Side-chain replacements in a minibinder against an Actinomycetes DUF1857 family protein

Target, the DUF1857 family protein: MIFSEFALPANPPGAVPLDRAQIWKGLEQKARDAVPYVAAITECRVIDEISDSVFDREVLLHGQRYVERVWLGEPDRVVFTRTDGPVLGTITNEVLESDGELTLRFGFALVIRPGDDLPVTEEELSVQMTAAYQAAVESTLAAVRAQVVEPAR

Starting minibinder, 64 residues: MTALERLRKAEAQFPEQLAFQAEFLRNDKGLSPEQKERVAQEMMADYAEMFAIARAELEKLEAQ

Predicted starting complex, target first:
Amino acid sequence: MIFSEFALPANPPGAVPLDRAQIWKGLEQKARDAVPYVAAITECRVIDEISDSVFDREVLLHGQRYVERVWLGEPDRVVFTRTDGPVLGTITNEVLESDGELTLRFGFALVIRPGDDLPVTEEELSVQMTAAYQAAVESTLAAVRAQVVEPAR
Amino acid sequence: MTALERLRKAEAQFPEQLAFQAEFLRNDKGLSPEQKERVAQEMMADYAEMFAIARAELEKLEAQ
């Protein structure tokens, strides 16, 4: 079983300010198509629209295919449940607020299905996922901020 | 963080996210009662598998 979380302040000194709604819009866009946001994801498509806020997506992550059920908890949280593949569990994207400061936090809690062959060890998977999530928080904030600066493109 | 601490944190995440998703589903206005029941059954089956795997791993580590 692997667990990690990584968080960054949304508005470091000198950055163009983002509000909760702007960050949320980016999280919803990333949930529907993660390819522009997460370098390790090379394919991402919605495969079943259950409701406006609950859908299934298929991703190709580090060459491995996963099915995830996505729960859009606007404006606070996106929850992904991995429902098919060699690795199951939960992934979260959260907008937190403390003392008026916004923070973007990504996290995961994952288990490996018994009897499935992975090309990597559990420790290697933990390192890969942790690095991917640190990069994803950074790239998500950068993409959201860019949209605020150049919305008409 | 130790492997045991990591497993306990990850196992604690499952009931937290399950509670969020259950409340979310209860308050959803776009799904019919039949669709909510189907989604709830699928969700419970998914979490049951995740809990069973997590519990088995914890038992192995605690036996060491």

The binder laid two helices across the target's strands and neighbouring loops. That site mixed hydrophobic target residues (Met1, Phe3, Ile50, Trp71, Val79, Leu88, Val111) with threonines and the charged Arg69, Arg77, Arg113 and Glu122. All structures and binding outcomes here were predicted, not measured. Each mutant was compared with the parent, meaning the best design up to that point.

1. The replacement p.Leu31Asn changed a binder loop leucine that rested against target Ile50 and Ser51. Predicted affinity worsened sharply. No reliable complex emerged, so new contacts could not be read. A polar amide was probably a poor partner for the target's isoleucine.

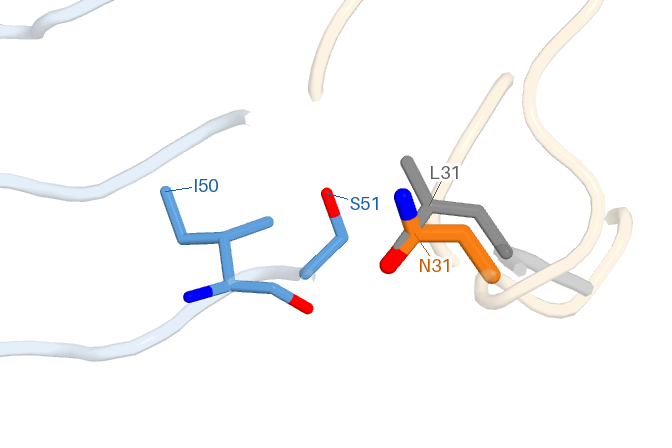
Close-up of p.Leu31Asn laid onto the parent's pose, with the old side chain gray, the new one orange, and target Ile50 and Ser51 blue. Only one of the repeated predictions is pictured each time, with dashes for its possible hydrogen bonds; a bond that most other predictions lack is treated as absent in the text.

2. In the first helix, p.Glu16Val replaced a glutamate that only grazed target Arg77. The change was affinity-neutral in the model, and the parent stayed. The valine found no lasting partner. Binder Gln17 lost its hydrogen bond to target Arg77 while binder Asp28 gained one to target Ser51, perhaps an even trade.

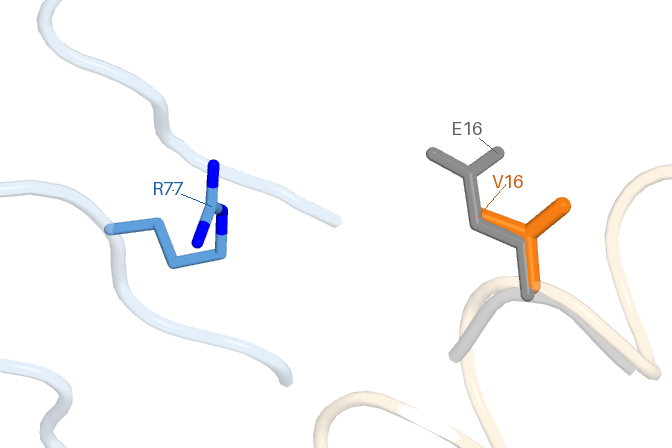
The p.Glu16Val replacement beside target Arg77.

3. In the second helix, p.Ile53Lys replaced an isoleucine lying against target Val111 and Pro114. This mutant was predicted to engage the target far less tightly than the parent did. It could not be placed with confidence, plausibly because a charge on that nonpolar patch would be costly to desolvate.

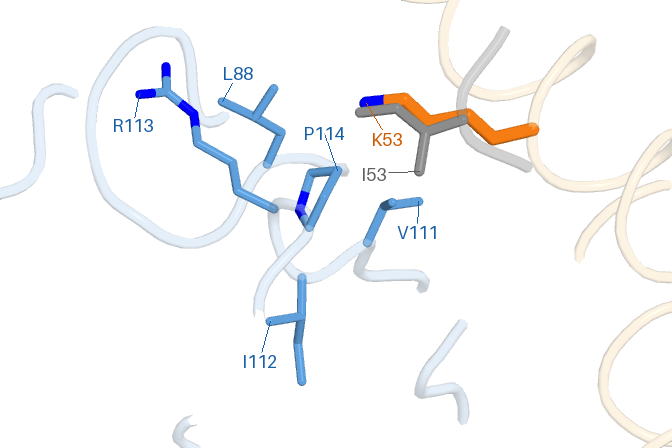
The p.Ile53Lys replacement with target Val111, Arg113 and Pro114.

4. With p.Phe24Lys + p.Glu57Lys, lysines replaced a ring covering target Ser53, Val54, Trp71, Leu72 and Gly73, and a glutamate hydrogen-bonded to the target's Met1 backbone near its Glu122. Predicted affinity was maintained, and neither replacement was kept. Binder Lys24 still touched target Trp71 and bonded to the Leu72 backbone, while binder Lys57 formed a salt bridge with target Glu122. Turning repulsion into attraction may have offset the lost aromatic packing.

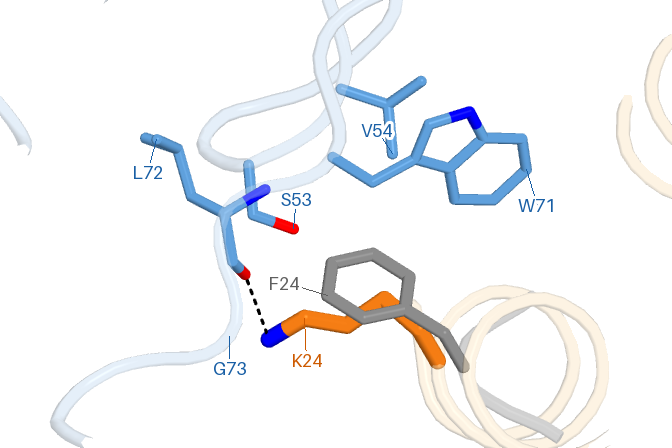
The p.Phe24Lys replacement with target Trp71, Leu72 and Gly73.

5. The pair p.Arg6Asn + p.Lys9Leu changed two long side chains leaning on target Phe3. It was computed to be affinity-neutral, so the parent stood. The asparagine only brushed that ring and the leucine made no persistent contact, suggesting that the original contacts contributed little.

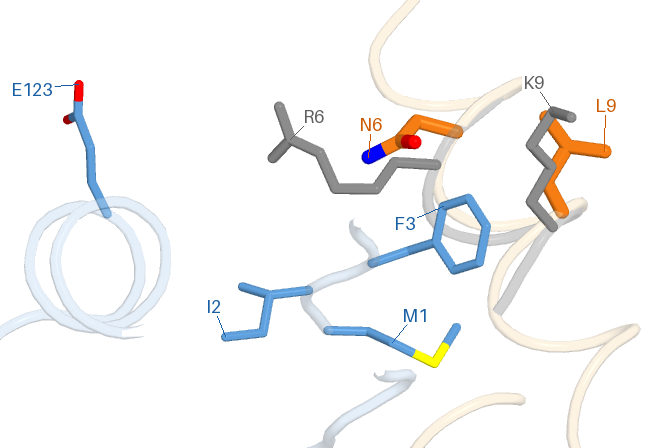
The p.Arg6Asn + p.Lys9Leu pair near target Met1 and Phe3.

6. Next, p.Phe14Tyr added a hydroxyl to a ring touching target Met1, Gly89, Thr90, Ala109 and Val111. The mutant was expected to bind about as tightly as the parent and was not adopted. The tyrosine hydrogen-bonded to the target's Ala109 backbone but left its Met1 and Val111, so the polar gain may have balanced the lost packing.

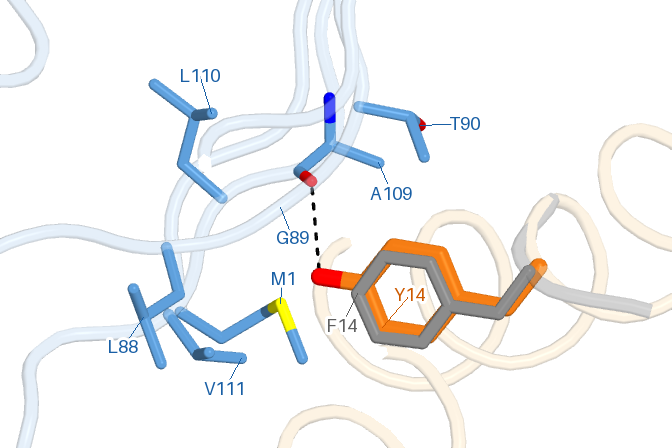
The p.Phe14Tyr replacement among target Gly89, Thr90 and Ala109.

7. In p.Glu16His + p.Glu49Asp, the first glutamate had skimmed target Arg77, and the second had lain against target Leu88 and salt-bridged to target Arg113. Predicted affinity worsened. Neither new residue held a contact, and binder Gln17 lost its bond to target Arg77. Since binder position 16 had tolerated valine, the aspartate's shorter reach was the likelier cause, though it was not tested alone.

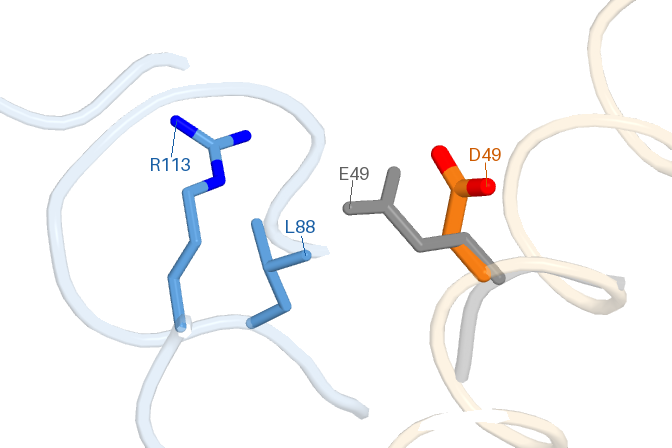
The p.Glu49Asp replacement with target Leu88 and Arg113.

8. The mutant p.Glu16Arg + p.Ala54Gly changed the same glutamate near target Arg77, plus an alanine touching target Met1. The modelled effect on affinity was neutral, leaving the parent in place. The arginine had no stable partner, and the glycine lightly touched target Met1 and Val111. Apparently the alanine's methyl group was dispensable.

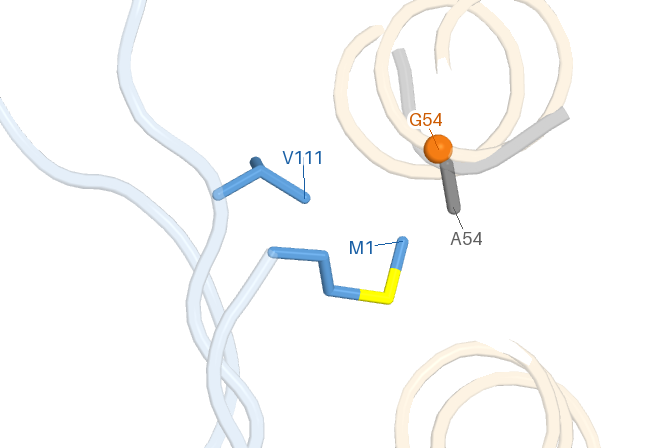
The p.Ala54Gly replacement near target Met1 and Val111.

9. That alanine against target Met1 changed again in p.Ala54Pro. This binder was predicted to hold the target less tightly than the parent did. The proline only grazed target Met1 and Val111, and contacts shifted along the binder's first helix. Because glycine had been tolerated, the likely problem was proline distorting the helical backbone.

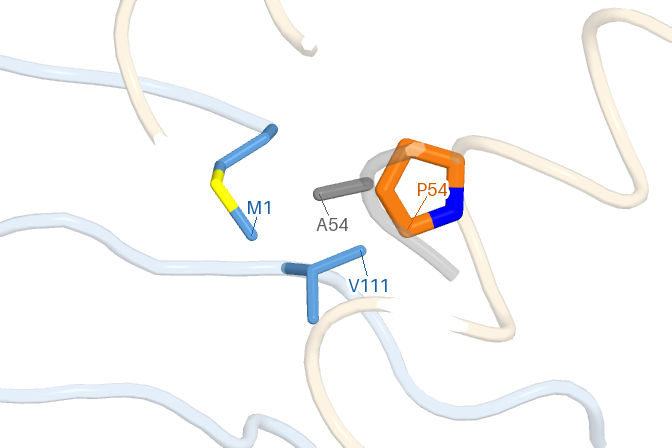
The p.Ala54Pro replacement near target Met1 and Val111.

10. In the binder's loop, p.Asp28Asn + p.Leu31Pro replaced an aspartate just reaching target Ser51 and the leucine on target Ile50 and Ser51. Computed affinity fell steeply, with no dependable pose to inspect. Losing the leucine again was a reasonable suspect, although proline's rigidity or the removed charge could also have mattered.

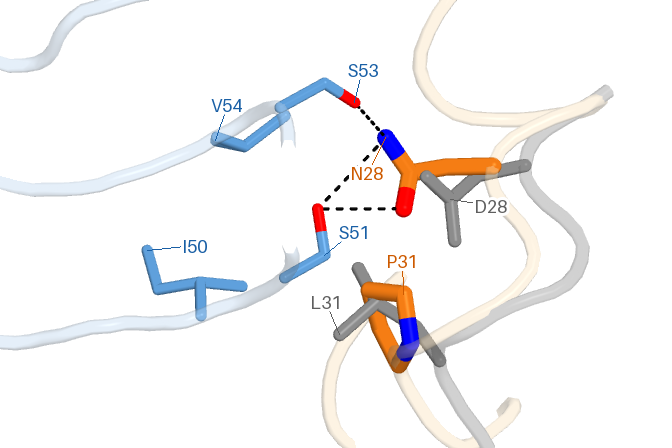
The p.Asp28Asn + p.Leu31Pro pair beside target Ile50 and Ser51.

11. The pair p.Glu49Asp + p.Met50Tyr altered the glutamate at target Leu88 and Arg113, and a methionine nestled against target Thr81, Leu88 and Gly89. It was strongly affinity-reducing in the prediction, and no trustworthy complex resulted. A rigid ring may not have fitted where the flexible methionine did, adding to any cost of the aspartate.

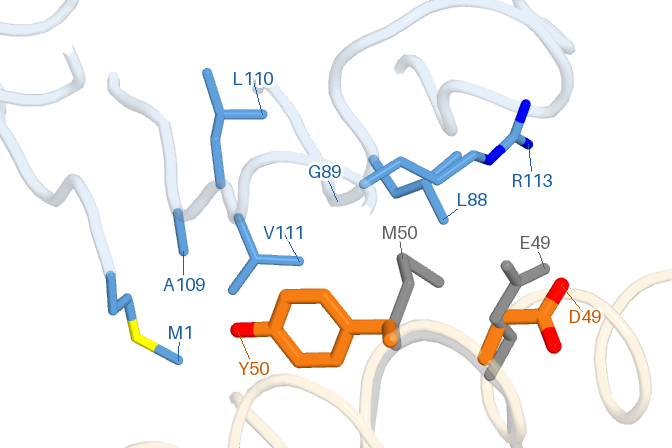
The p.Glu49Asp + p.Met50Tyr pair with target Leu88, Gly89 and Arg113.

12. With p.Lys9His, histidine replaced the lysine on target Phe3. The mutant was modelled as binding about as tightly as the parent, which was retained. The histidine kept that contact, consistent with an undemanding position.

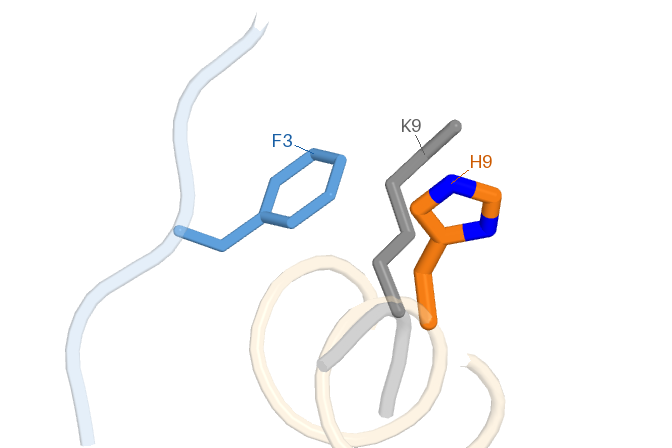
The p.Lys9His replacement beside target Phe3.

13. In p.Leu7Gln + p.Phe24Tyr, the leucine had touched target Met1, and the phenylalanine had covered the target patch around Val54 and Trp71. Predicted affinity worsened greatly. The glutamine hydrogen-bonded to the target's Met1 backbone, and the tyrosine to its Ser53 and Leu72 backbone, but the ring left target Val54 and Trp71. The new bonds probably failed to repay the lost hydrophobic burial, though either replacement could have been responsible.

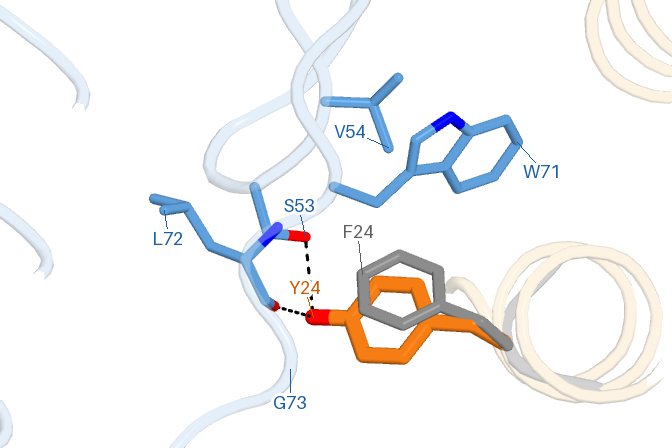
The p.Phe24Tyr replacement with target Ser53, Val54, Trp71 and Leu72.

14. The replacement p.Gln21Ile changed a first-helix glutamine that lay against target Trp71 and hydrogen-bonded to target Thr81. It was predicted to be strongly affinity-enhancing, and this mutant became the parent. The isoleucine kept the tryptophan contact without the hydrogen bond, suggesting that a nonpolar partner suited the indole better. Shifts elsewhere may have contributed: binder Glu16 gained a salt bridge to target Arg77 and binder Arg6 a bond to the target's Met1 backbone, although binder Gln13 and Phe14 lost some packing.

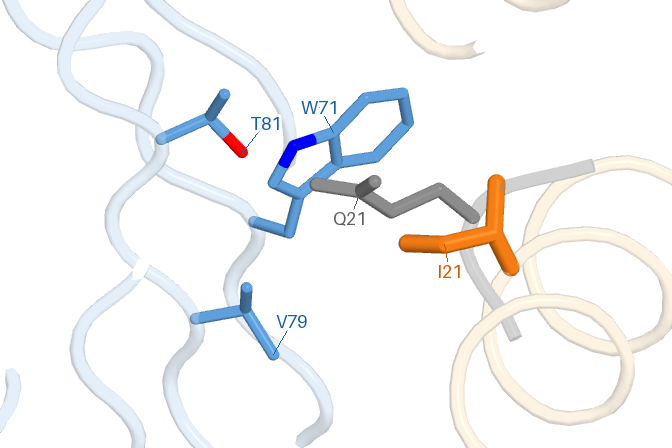
The p.Gln21Ile replacement with target Trp71, Val79 and Thr81.

15. On that parent, p.Asp28Tyr + p.Val39Arg replaced an aspartate now hydrogen-bonded to target Ser51 and a valine against target Trp71. The mutant was expected to bind far less tightly than the parent, and its placement was uncertain. A bulky charge may have disrupted the packing around the tryptophan, but the loop replacement could not be ruled out.

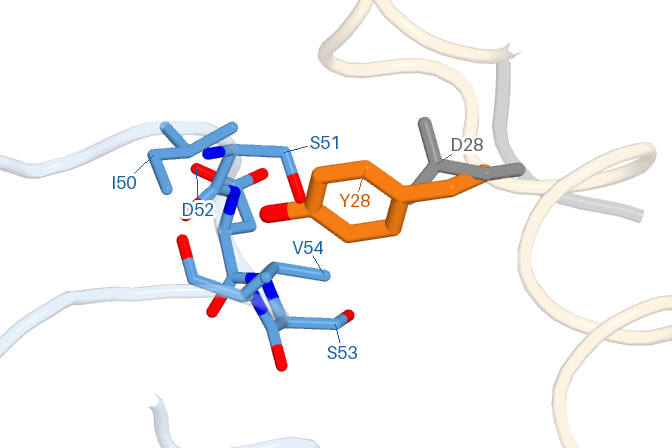
The p.Asp28Tyr replacement laid onto the parent's pose, near target Ile50, Ser51 and Asp52.

16. The pair p.Phe24Met + p.Glu49Arg changed the ring on target Ser53, Val54, Trp71, Leu72 and Gly73, and a glutamate that in this parent touched only target Leu88. Predicted affinity improved, and both replacements were carried forward. The methionine retained target Trp71, Leu72 and Gly73. The arginine kept target Leu88 and hydrogen-bonded to the target's Thr83 backbone, despite the like charge of target Arg113 nearby. Flexible packing, longer reach or both may have helped, since neither was tested separately.

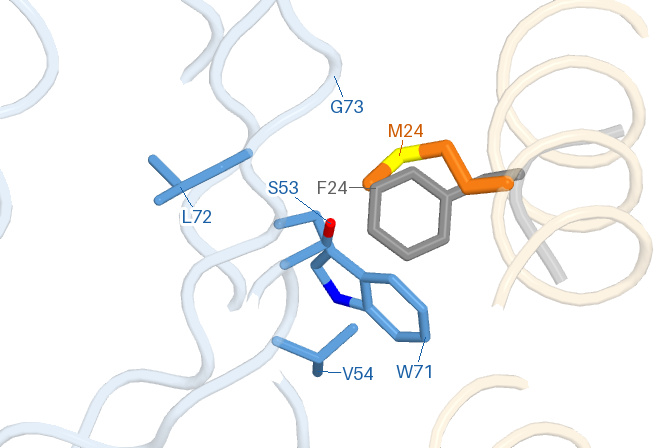
The p.Phe24Met replacement with target Trp71, Leu72 and Gly73.

The best design carried p.Gln21Ile + p.Phe24Met + p.Glu49Arg and was predicted to bind far better than the start: MTALERLRKAEAQFPEQLAFIAEMLRNDKGLSPEQKERVAQEMMADYARMFAIARAELEKLEAQ

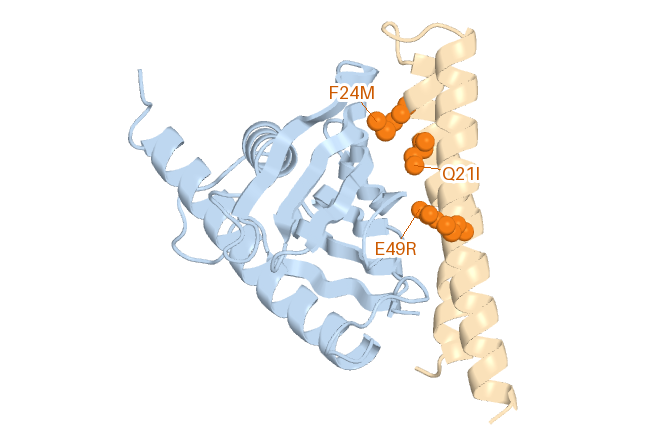
The whole final complex, with the target pale blue, the binder pale orange and the side chains that differ from the start as orange spheres.

Overall, the predictions favored nonpolar packing around target Trp71, supplied by binder Ile21, Met24, Leu25, Val39 and Met43, with Ile21 the only individually isolated gain. They also favored keeping hydrophobic binder Leu31 on target Ile50, binder Ile53 on target Val111 and Pro114, and probably the flexible binder Met50. At binder position 49, enough length to reach target Leu88 seemed to matter more than charge. Binder positions 6, 9 and 16 tolerated replacement, and position 14 accepted tyrosine.

The predictions disfavored a polar residue at binder position 31, a charge at 53 and proline at 54. Less certainly, because the evidence came from pairs, they also argued against binder Gln7, Tyr24, Arg39, Asp49 and Tyr50, and against replacing binder Asp28. Extra hydrogen bonds were no dependable substitute for hydrophobic fit.